# Nanobody variants against an antibiotic biosynthesis monooxygenase

The starting design was a 115-residue nanobody set against a helical face of an antibiotic biosynthesis monooxygenase from Erythrobacteraceae. All structures and binding changes reported here are computational predictions, not observations.

Target sequence: MIVVIGSFRIPPSMVDVMRPVMEAMMNGSRAEEGCIEYTYALDAFDPGLVRVIEKWRDKQALEAHLRTVHIAEWRAQCSALAVSDRELTGYETKDDGFHF

Starting nanobody: EVQLVESGGGLVQAGESLRLSCAASGSISKYNIMGWYRQPPGKQREGVAAINIKGDTAYAESVKGRFAISKANAKNTVYLQMNSLRPEDTAVYYCKVLDVGRAYWGQGTQVTVSS

Here is the predicted structure of the unmutated complex.
């Protein structure tokens, strides 16, 4: 399993404009073969900070995601809406996760 | 407000080609991305191809190498060249413009590919 964790920033004044763009990106990604989780979450205490959590079945699923039409649309809107400080890290996990 | 006019659909035989066009009228920003979605019979709408103002393109894996998207920026017009058509390409094809969080859709044009 591939887990992607990270964040990006949007200007706080643009959050409402970006919200439907983020929703479309999440819905498009969640419909992909091999997508286990795709979430953008606003940070409760840092205005404009968006936390990113993704889970993919394998590297091939993540690579296919990077070539989709909805990621191209996302990238174009990120430029238009002054998205900055994007940092995402992928981790390859063991199959056995811990349950609490 | 943006209006989209699609043309070029029709009925063709497998292996043939079609070219779709979509002209956008109204004011759109330099941050727009234009493209095509399709809805096959009984299925959800899916992305086919997109092109930004710089000419960067993206394609669904199922059409890569067969379809080519292009843009005439001076006319705000996007084209989809569809080669080597297959029965599974049968769908209503929709033009889309996404501009700074706003999505505009055409009325759709039918493409039918018979075996």
């Amino acid at each position: 399993m591939i887990v992607v964790i990270g964040s990006f920033r949007i200007p706080p004044s643009m959050v409402d404009v970006m919200r439907p763009v983020m929703e479309a990106m999440m819905n498009g990604s969640r419909a992909e073969e091999g997508c286990i989780e795709y979430t953008y979450a606003l940070d409760a205490f840092d205005p404009g900070l968006v936390r990113v959590i993704e889970k993919w079945r394998d590297k091939q699923a993540l690579e296919a995601h990077l070539r989709t039409v909805h990621i191209a649309e996302w990238r174009a809107q990120c430029s238009a809406l002054a998205v900055s400080d994007r940092e995402l890290t992928g981790y390859e996990t063991k199959d056995d996760g811990f349950h609490f | 407000e943006v209006q989209l006019v699609e043309s070029g659909g029709g009925l063709v035989q497998a292996g043939e080609s079609l070219r779709l066009s979509c002209a956008a009228s109204g004011s759109i920003s330099k941050y727009n991305i234009m493209g095509w979605y399709r809805q096959p019979p009984g299925k959800q709408r899916e992305g086919v191809a997109a092109i930004n103002i710089k000419g960067d393109t993206a394609y669904a894996e199922s059409v890569k190498g067969r379809f080519a998207i292009s843009k005439a920026n001076a006319k705000n017009t996007v084209y989809l060249q569809m080669n080597s058509l297959r029965p599974e390409d049968t769908a209503v094809y929709y033009c889309k413009v996404l501009d700074v969080g706003r999505a505009y859709w055409g009325q759709g044009t039918q493409v039918t590919v018979s075996s």

Numbering is sequential along each chain, with no antibody scheme. In CDR1, Tyr31 lay against target Ala80 and hydrogen-bonded through its backbone to target Gln77, while Ile33 covered target Ala72, Glu73 and Ala76. Framework Tyr37 touched target Val69 and hydrogen-bonded to Glu73. Framework Glu61 formed a salt bridge with target Arg67, which also had the like-charged binder Lys64 nearby.

In CDR3, Lys96 paired with target Glu73, Leu98 rested against target Glu73 and Gln77, and Val100 met target Leu81. The backbones of binder Val100 and Gly101 hydrogen-bonded to Gln77. This design was the first running best.

## V100G

The CDR3 swap V100G was predicted to diminish binding. Valine had supplied a nonpolar contact with target Leu81 and a backbone hydrogen bond to Gln77, and the variant could not be placed reliably. Glycine probably gave up that packing and loosened the loop.

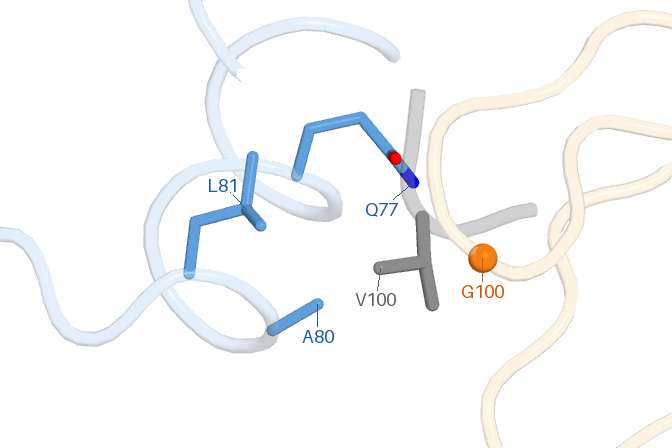
V100G near target Gln77, Ala80 and Leu81, with the variant laid onto the earlier pose (old side chain gray, new orange, target residues blue). These views use one predicted model apiece and draw its polar contacts as dashes; the text counts only contacts that most of the models share.

## Y31I

Y31I, in CDR1, was predicted to boost binding greatly, and became the running best. Ile31 made no stable contact, giving up tyrosine's interactions with target Gln77 and Ala80. Instead, binder Asn32 settled against target Ala76 and hydrogen-bonded to the backbone of Ala76 and Gln77. Removing the bulky ring may have let this neighbour reach the helix.

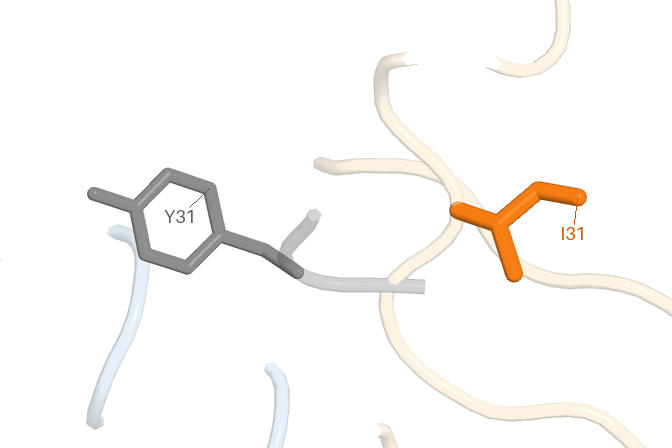
Y31I, with the old binder laid onto the new pose and no target residue close enough to draw.

## L98R/D99H/V100S

Together, the CDR3 swaps L98R/D99H/V100S were expected to hurt substantially. In the running best, Leu98 touched target Glu73, the Asp99 backbone bonded to target Gln77, and Val100 covered target Ala80 and Leu81. The variant had no dependable pose. Serine would suit that nonpolar patch poorly, but no swap could be singled out.

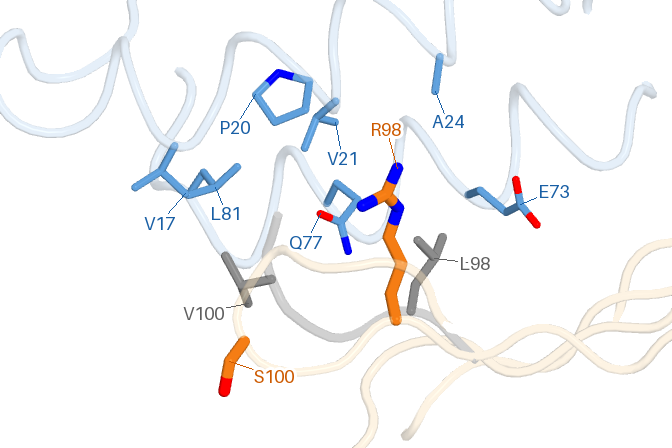
L98R and V100S laid onto the earlier pose, near target Val17, Glu73, Gln77 and Leu81.

## A58T

With A58T in CDR2, predicted binding was essentially unchanged, and the swap was not kept. Alanine had only grazed target Val69 and Ala72, whereas the larger threonine sat against both. The closer fit brought no evident benefit by itself.

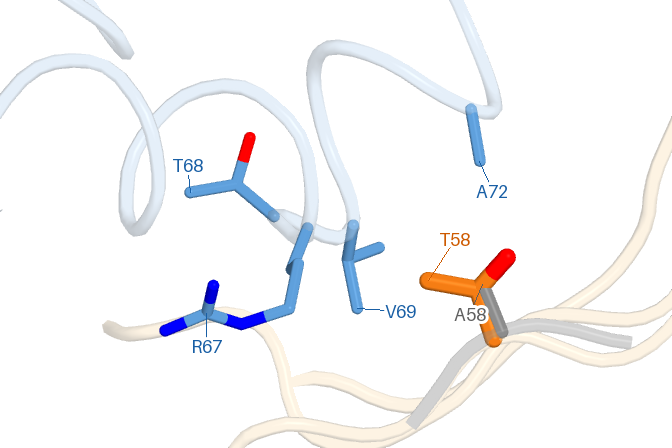
A58T beside target Arg67, Thr68, Val69 and Ala72.

## L98H

The CDR3 swap L98H was predicted to diminish binding sharply. Histidine kept leucine's contact with target Glu73 and added a hydrogen bond to it, while binder Asn32 lost its packing against target Gln77. These modest changes did not explain so large a drop.

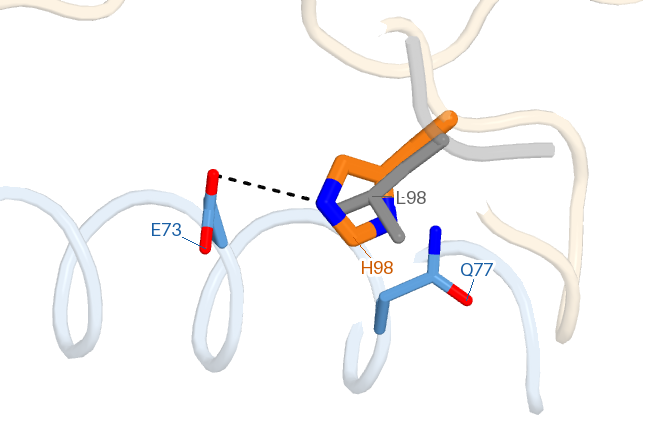
L98H beside target Glu73 and Gln77.

## N32G/Y59F/V100D

N32G/Y59F/V100D, spanning all three CDRs, was expected to hurt considerably. It removed the Asn32 side chain from target Ala76 and Gln77, altered a residue that only brushed target Arg67, and put a charge where Val100 had met target Ala80 and Leu81. No reliable pose emerged. The changes at 32 and 100 were plausible, unseparated causes.

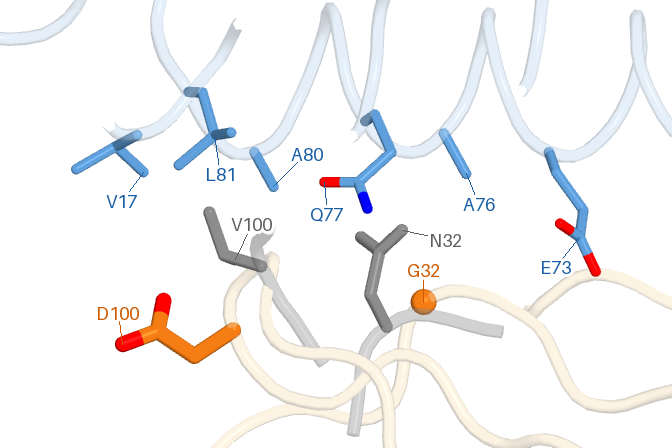
N32G and V100D near target Ala76, Gln77, Ala80 and Leu81.

## N32D/A50I/G101E

A large loss of binding was predicted for N32D/A50I/G101E. Binder Asn32 and Gly101 had both hydrogen-bonded to target Gln77, and Ala50 in CDR2 had lightly touched target Val69. The variant's placement was uncertain. Aspartate cannot ordinarily donate side-chain hydrogen bonds as asparagine does, and the other swaps may have crowded the interface.

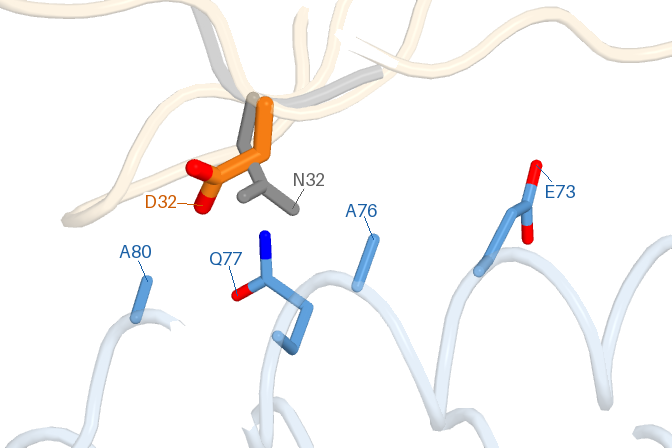
N32D laid onto the earlier pose, near target Glu73, Ala76, Gln77 and Ala80.

## N32S

On its own, N32S in CDR1 was expected to hurt. Serine still touched target Ala76 but lost asparagine's hydrogen bonds and its contact with target Gln77. It was probably too short to retain those interactions or offer anything in exchange.

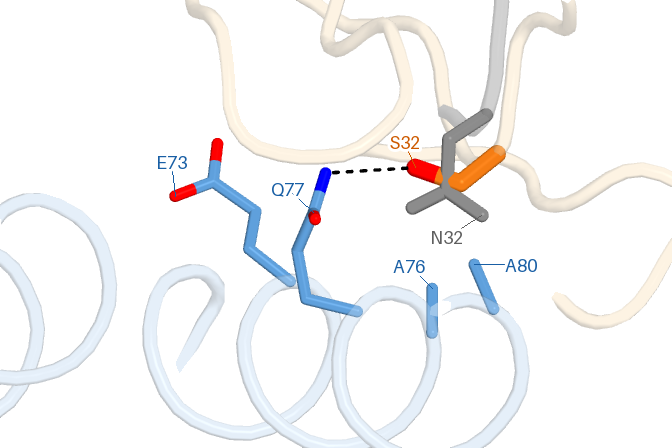
N32S beside target Glu73, Ala76, Gln77 and Ala80.

## D99F/V100L

The CDR3 pair D99F/V100L was predicted to diminish binding markedly. Leu100 covered target Ala80 and Leu81 as valine had, but Phe99 only skimmed target Gln77, without the earlier backbone hydrogen bond. Binder Asn32 also lost its bonds to the target backbone and its packing against Gln77. The combined bulk may have shifted both loops.

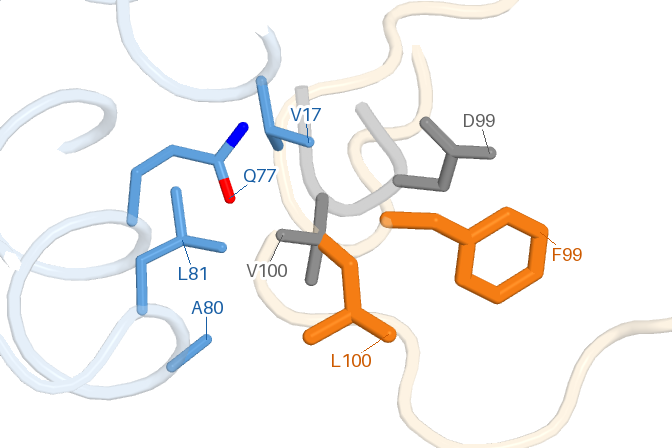
D99F and V100L near target Val17, Gln77, Ala80 and Leu81.

## Y59N/L98F/V100P

Y59N/L98F/V100P was expected to hurt badly. Tyr59 in CDR2 had been marginal at target Arg67, whereas Leu98 and Val100 in CDR3 had rested against target Glu73, Ala80 and Leu81. The model found no convincing pose. An aromatic ring and a backbone-constraining proline may have distorted CDR3, though their effects were not separated.

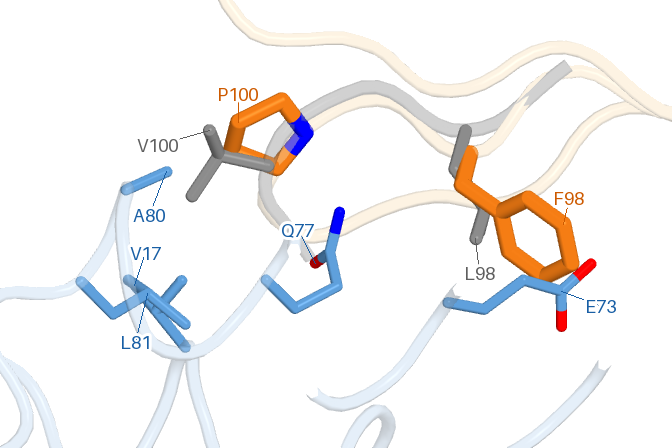
L98F and V100P laid onto the earlier pose, near target Glu73, Gln77, Ala80 and Leu81.

## N32R/I33A/L98I

For N32R/I33A/L98I, the prediction was a steep decline in binding. The swaps put a long, charged side chain in place of Asn32 at target Ala76 and Gln77, trimmed Ile33 over target Ala72, Glu73 and Ala76, and reshaped Leu98 beside Glu73. Without a trustworthy pose, lost CDR1 packing remained only one possible cause.

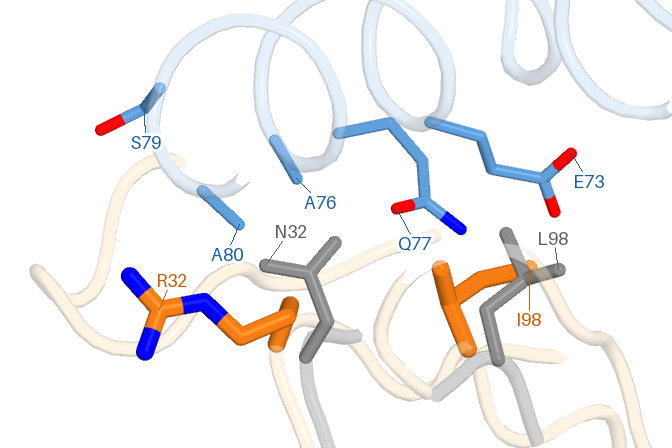
N32R and L98I near target Glu73, Ala76, Gln77 and Ala80.

## N32L/I33F/Y59F

N32L/I33F/Y59F was predicted to diminish binding greatly. In CDR1, Leu32 exchanged asparagine's interactions for contact with target Ala80, and Phe33 covered the same target residues as isoleucine. Phe59 remained peripheral. Binder Ala58 and Leu98 gained contact with target Val69 and Gln77, respectively, but binder Tyr37 lost its packing against target Glu73. The ring at 33 may have altered how the nanobody sat.

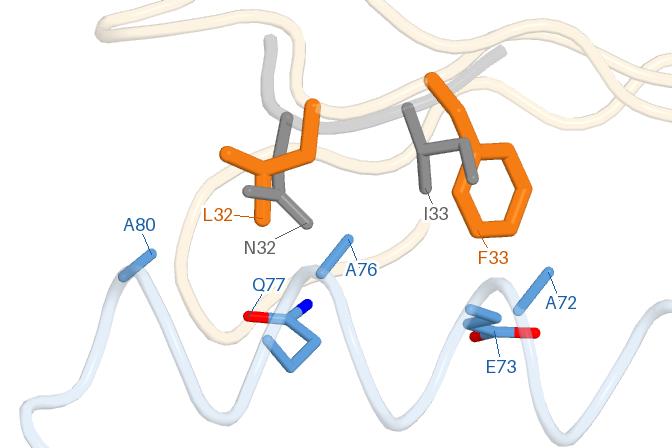
N32L and I33F beside target Ala72, Glu73, Ala76, Gln77 and Ala80.

## N32L/I33N

The CDR1 pair N32L/I33N was expected to hurt. Leu32 lacked asparagine's hydrogen bonds but lay along target Ala76, Gln77 and Ala80, and binder Leu98 gained contact with Gln77. Asn33 only grazed target Ala72 and Glu73, where isoleucine had fitted closely. Lost nonpolar packing at 33 was a plausible cause, although neither swap was tested alone.

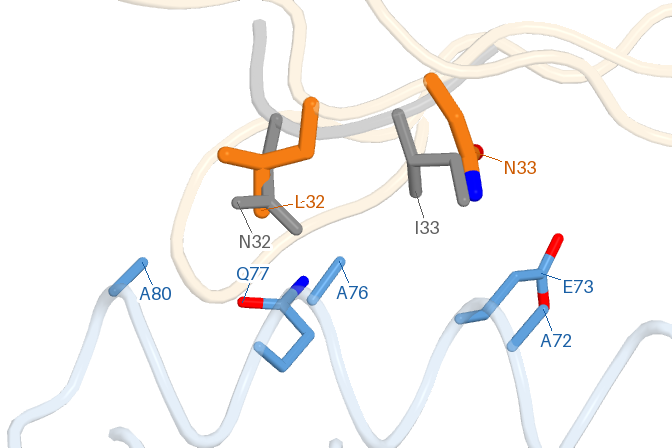
N32L and I33N beside target Ala72, Glu73, Ala76, Gln77 and Ala80.

## G101A

G101A, in CDR3, was predicted to diminish binding. Alanine lost glycine's backbone hydrogen bond to target Gln77 and made only glancing contact with it and with target Val17 and Val21. Binder Leu98 and Val100 picked up interactions with Gln77, but Asn32 lost its packing against target Ala76 and its bonds to the target backbone. Even a methyl group appeared to disturb the fit.

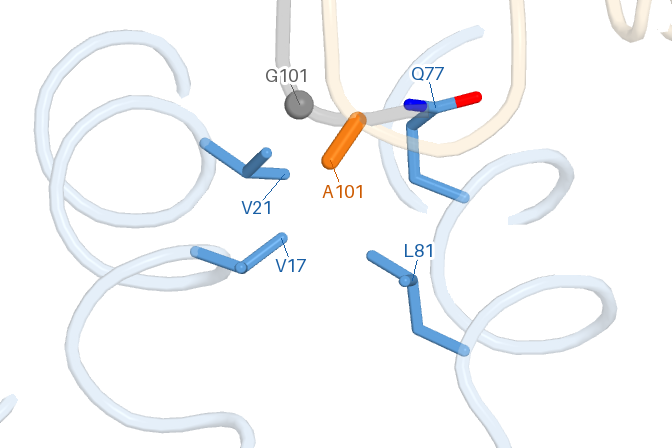
G101A near target Val17, Val21, Gln77 and Leu81.

## A58T/D99L

A58T/D99L was expected to help, and became the running best. Thr58 again sat against target Val69 and Ala72, Leu99 kept the backbone hydrogen bond to target Gln77, and binder Asn32 lost its packing against Gln77. Since A58T alone had been neutral, the gain pointed to D99L, by itself or in concert with threonine. The contacts did not reveal why.

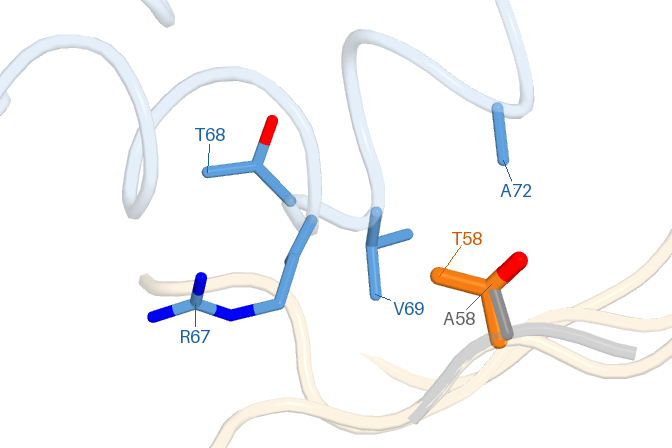
A58T beside target Arg67, Thr68, Val69 and Ala72.

## N32L/K54D/L98H

Added to that design, N32L/K54D/L98H was predicted to boost binding and was carried forward as the running best. Leu32 traded asparagine's hydrogen bonds for broader packing across target Ala76, Gln77 and Ala80. His98 kept leucine's contact with target Glu73 and hydrogen-bonded to both Glu73 and Gln77. Position 54, in CDR2, had no lasting contact before or after.

L98H alone had been strongly unfavorable, and N32L had appeared only in poorer variants that also changed Ile33. Here histidine may have supplied a polar partner for target Gln77 while leucine covered the neighbouring alanines. No swap could be credited individually, and the background now included Thr58 and Leu99.

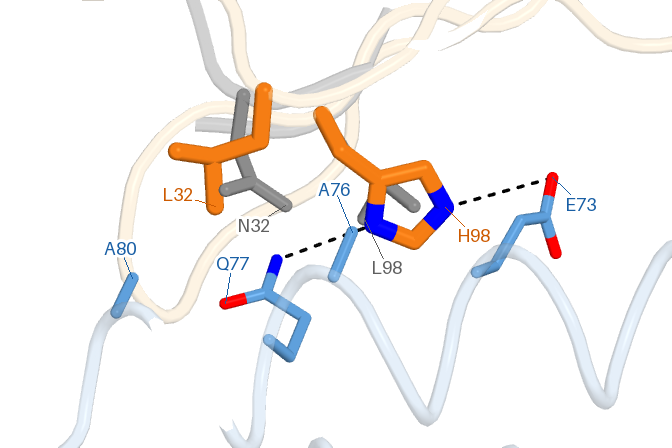
N32L and L98H beside target Glu73, Ala76, Gln77 and Ala80.

## G101R

The CDR3 swap G101R was expected to hurt severely and was not kept. Arginine reached target Val17 but lost glycine's backbone hydrogen bond to target Gln77. Binder Leu99 also lost its bond to Gln77, and Val100 left target Ala80 and Leu81. The long side chain probably displaced the loop.

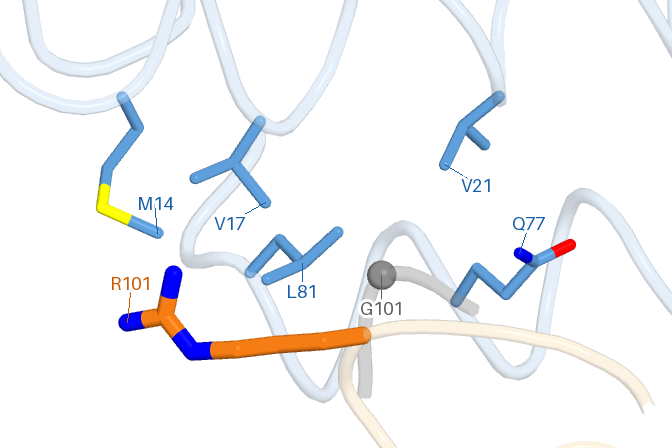
G101R near target Met14, Val17, Val21, Gln77 and Leu81.

## The final design

The best design overall carried Y31I/N32L/K54D/A58T/L98H/D99L. It was predicted to bind far better than the start, with a confidently modelled interface.

Final nanobody: EVQLVESGGGLVQAGESLRLSCAASGSISKILIMGWYRQPPGKQREGVAAINIDGDTTYAESVKGRFAISKANAKNTVYLQMNSLRPEDTAVYYCKVHLVGRAYWGQGTQVTVSS

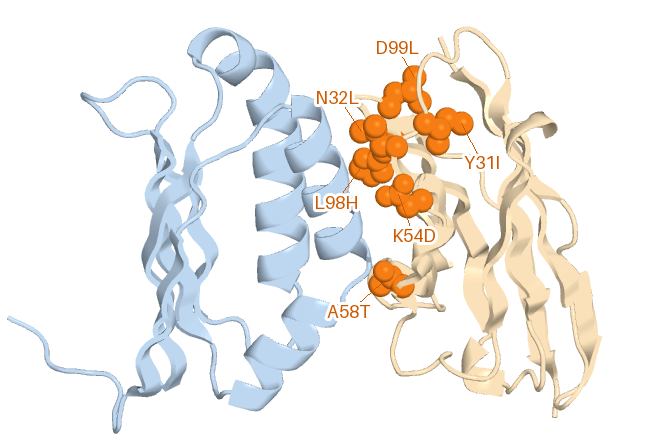
The final complex, with the target pale blue, the binder pale orange and side chains that differ from the start as orange spheres.

## What this target wants from a binder

The predictions favored polar partners for target Glu73 and Gln77, surrounded by nonpolar packing. Glu73 took a salt bridge from binder Lys96 and hydrogen bonds from Tyr37 and His98. Gln77 bonded to His98 and to the binder backbone at 99 and 101. Aliphatic side chains suited the surrounding surface: binder Leu32 at target Ala76 and Ala80, Ile33 at Ala72 and Ala76, and Val100 at Ala80 and Leu81. Binder Thr58 covered target Val69 and Ala72 but was neutral alone.

Isoleucine was favored over tyrosine at binder position 31, and leucine over aspartate at 99 alongside Thr58, both without new side-chain contacts of their own. Position 32 appeared to need either asparagine's hydrogen bonds or leucine's broader packing, and serine offered neither. Leu32 and His98 were favored only within the final combination.

The predictions argued against any side chain in place of binder Gly101, and every variant that replaced Ile33 or Val100 fared worse, though most carried other swaps too. A new contact or hydrogen bond was not enough to improve predicted binding, particularly when it came at the expense of interactions around target Gln77.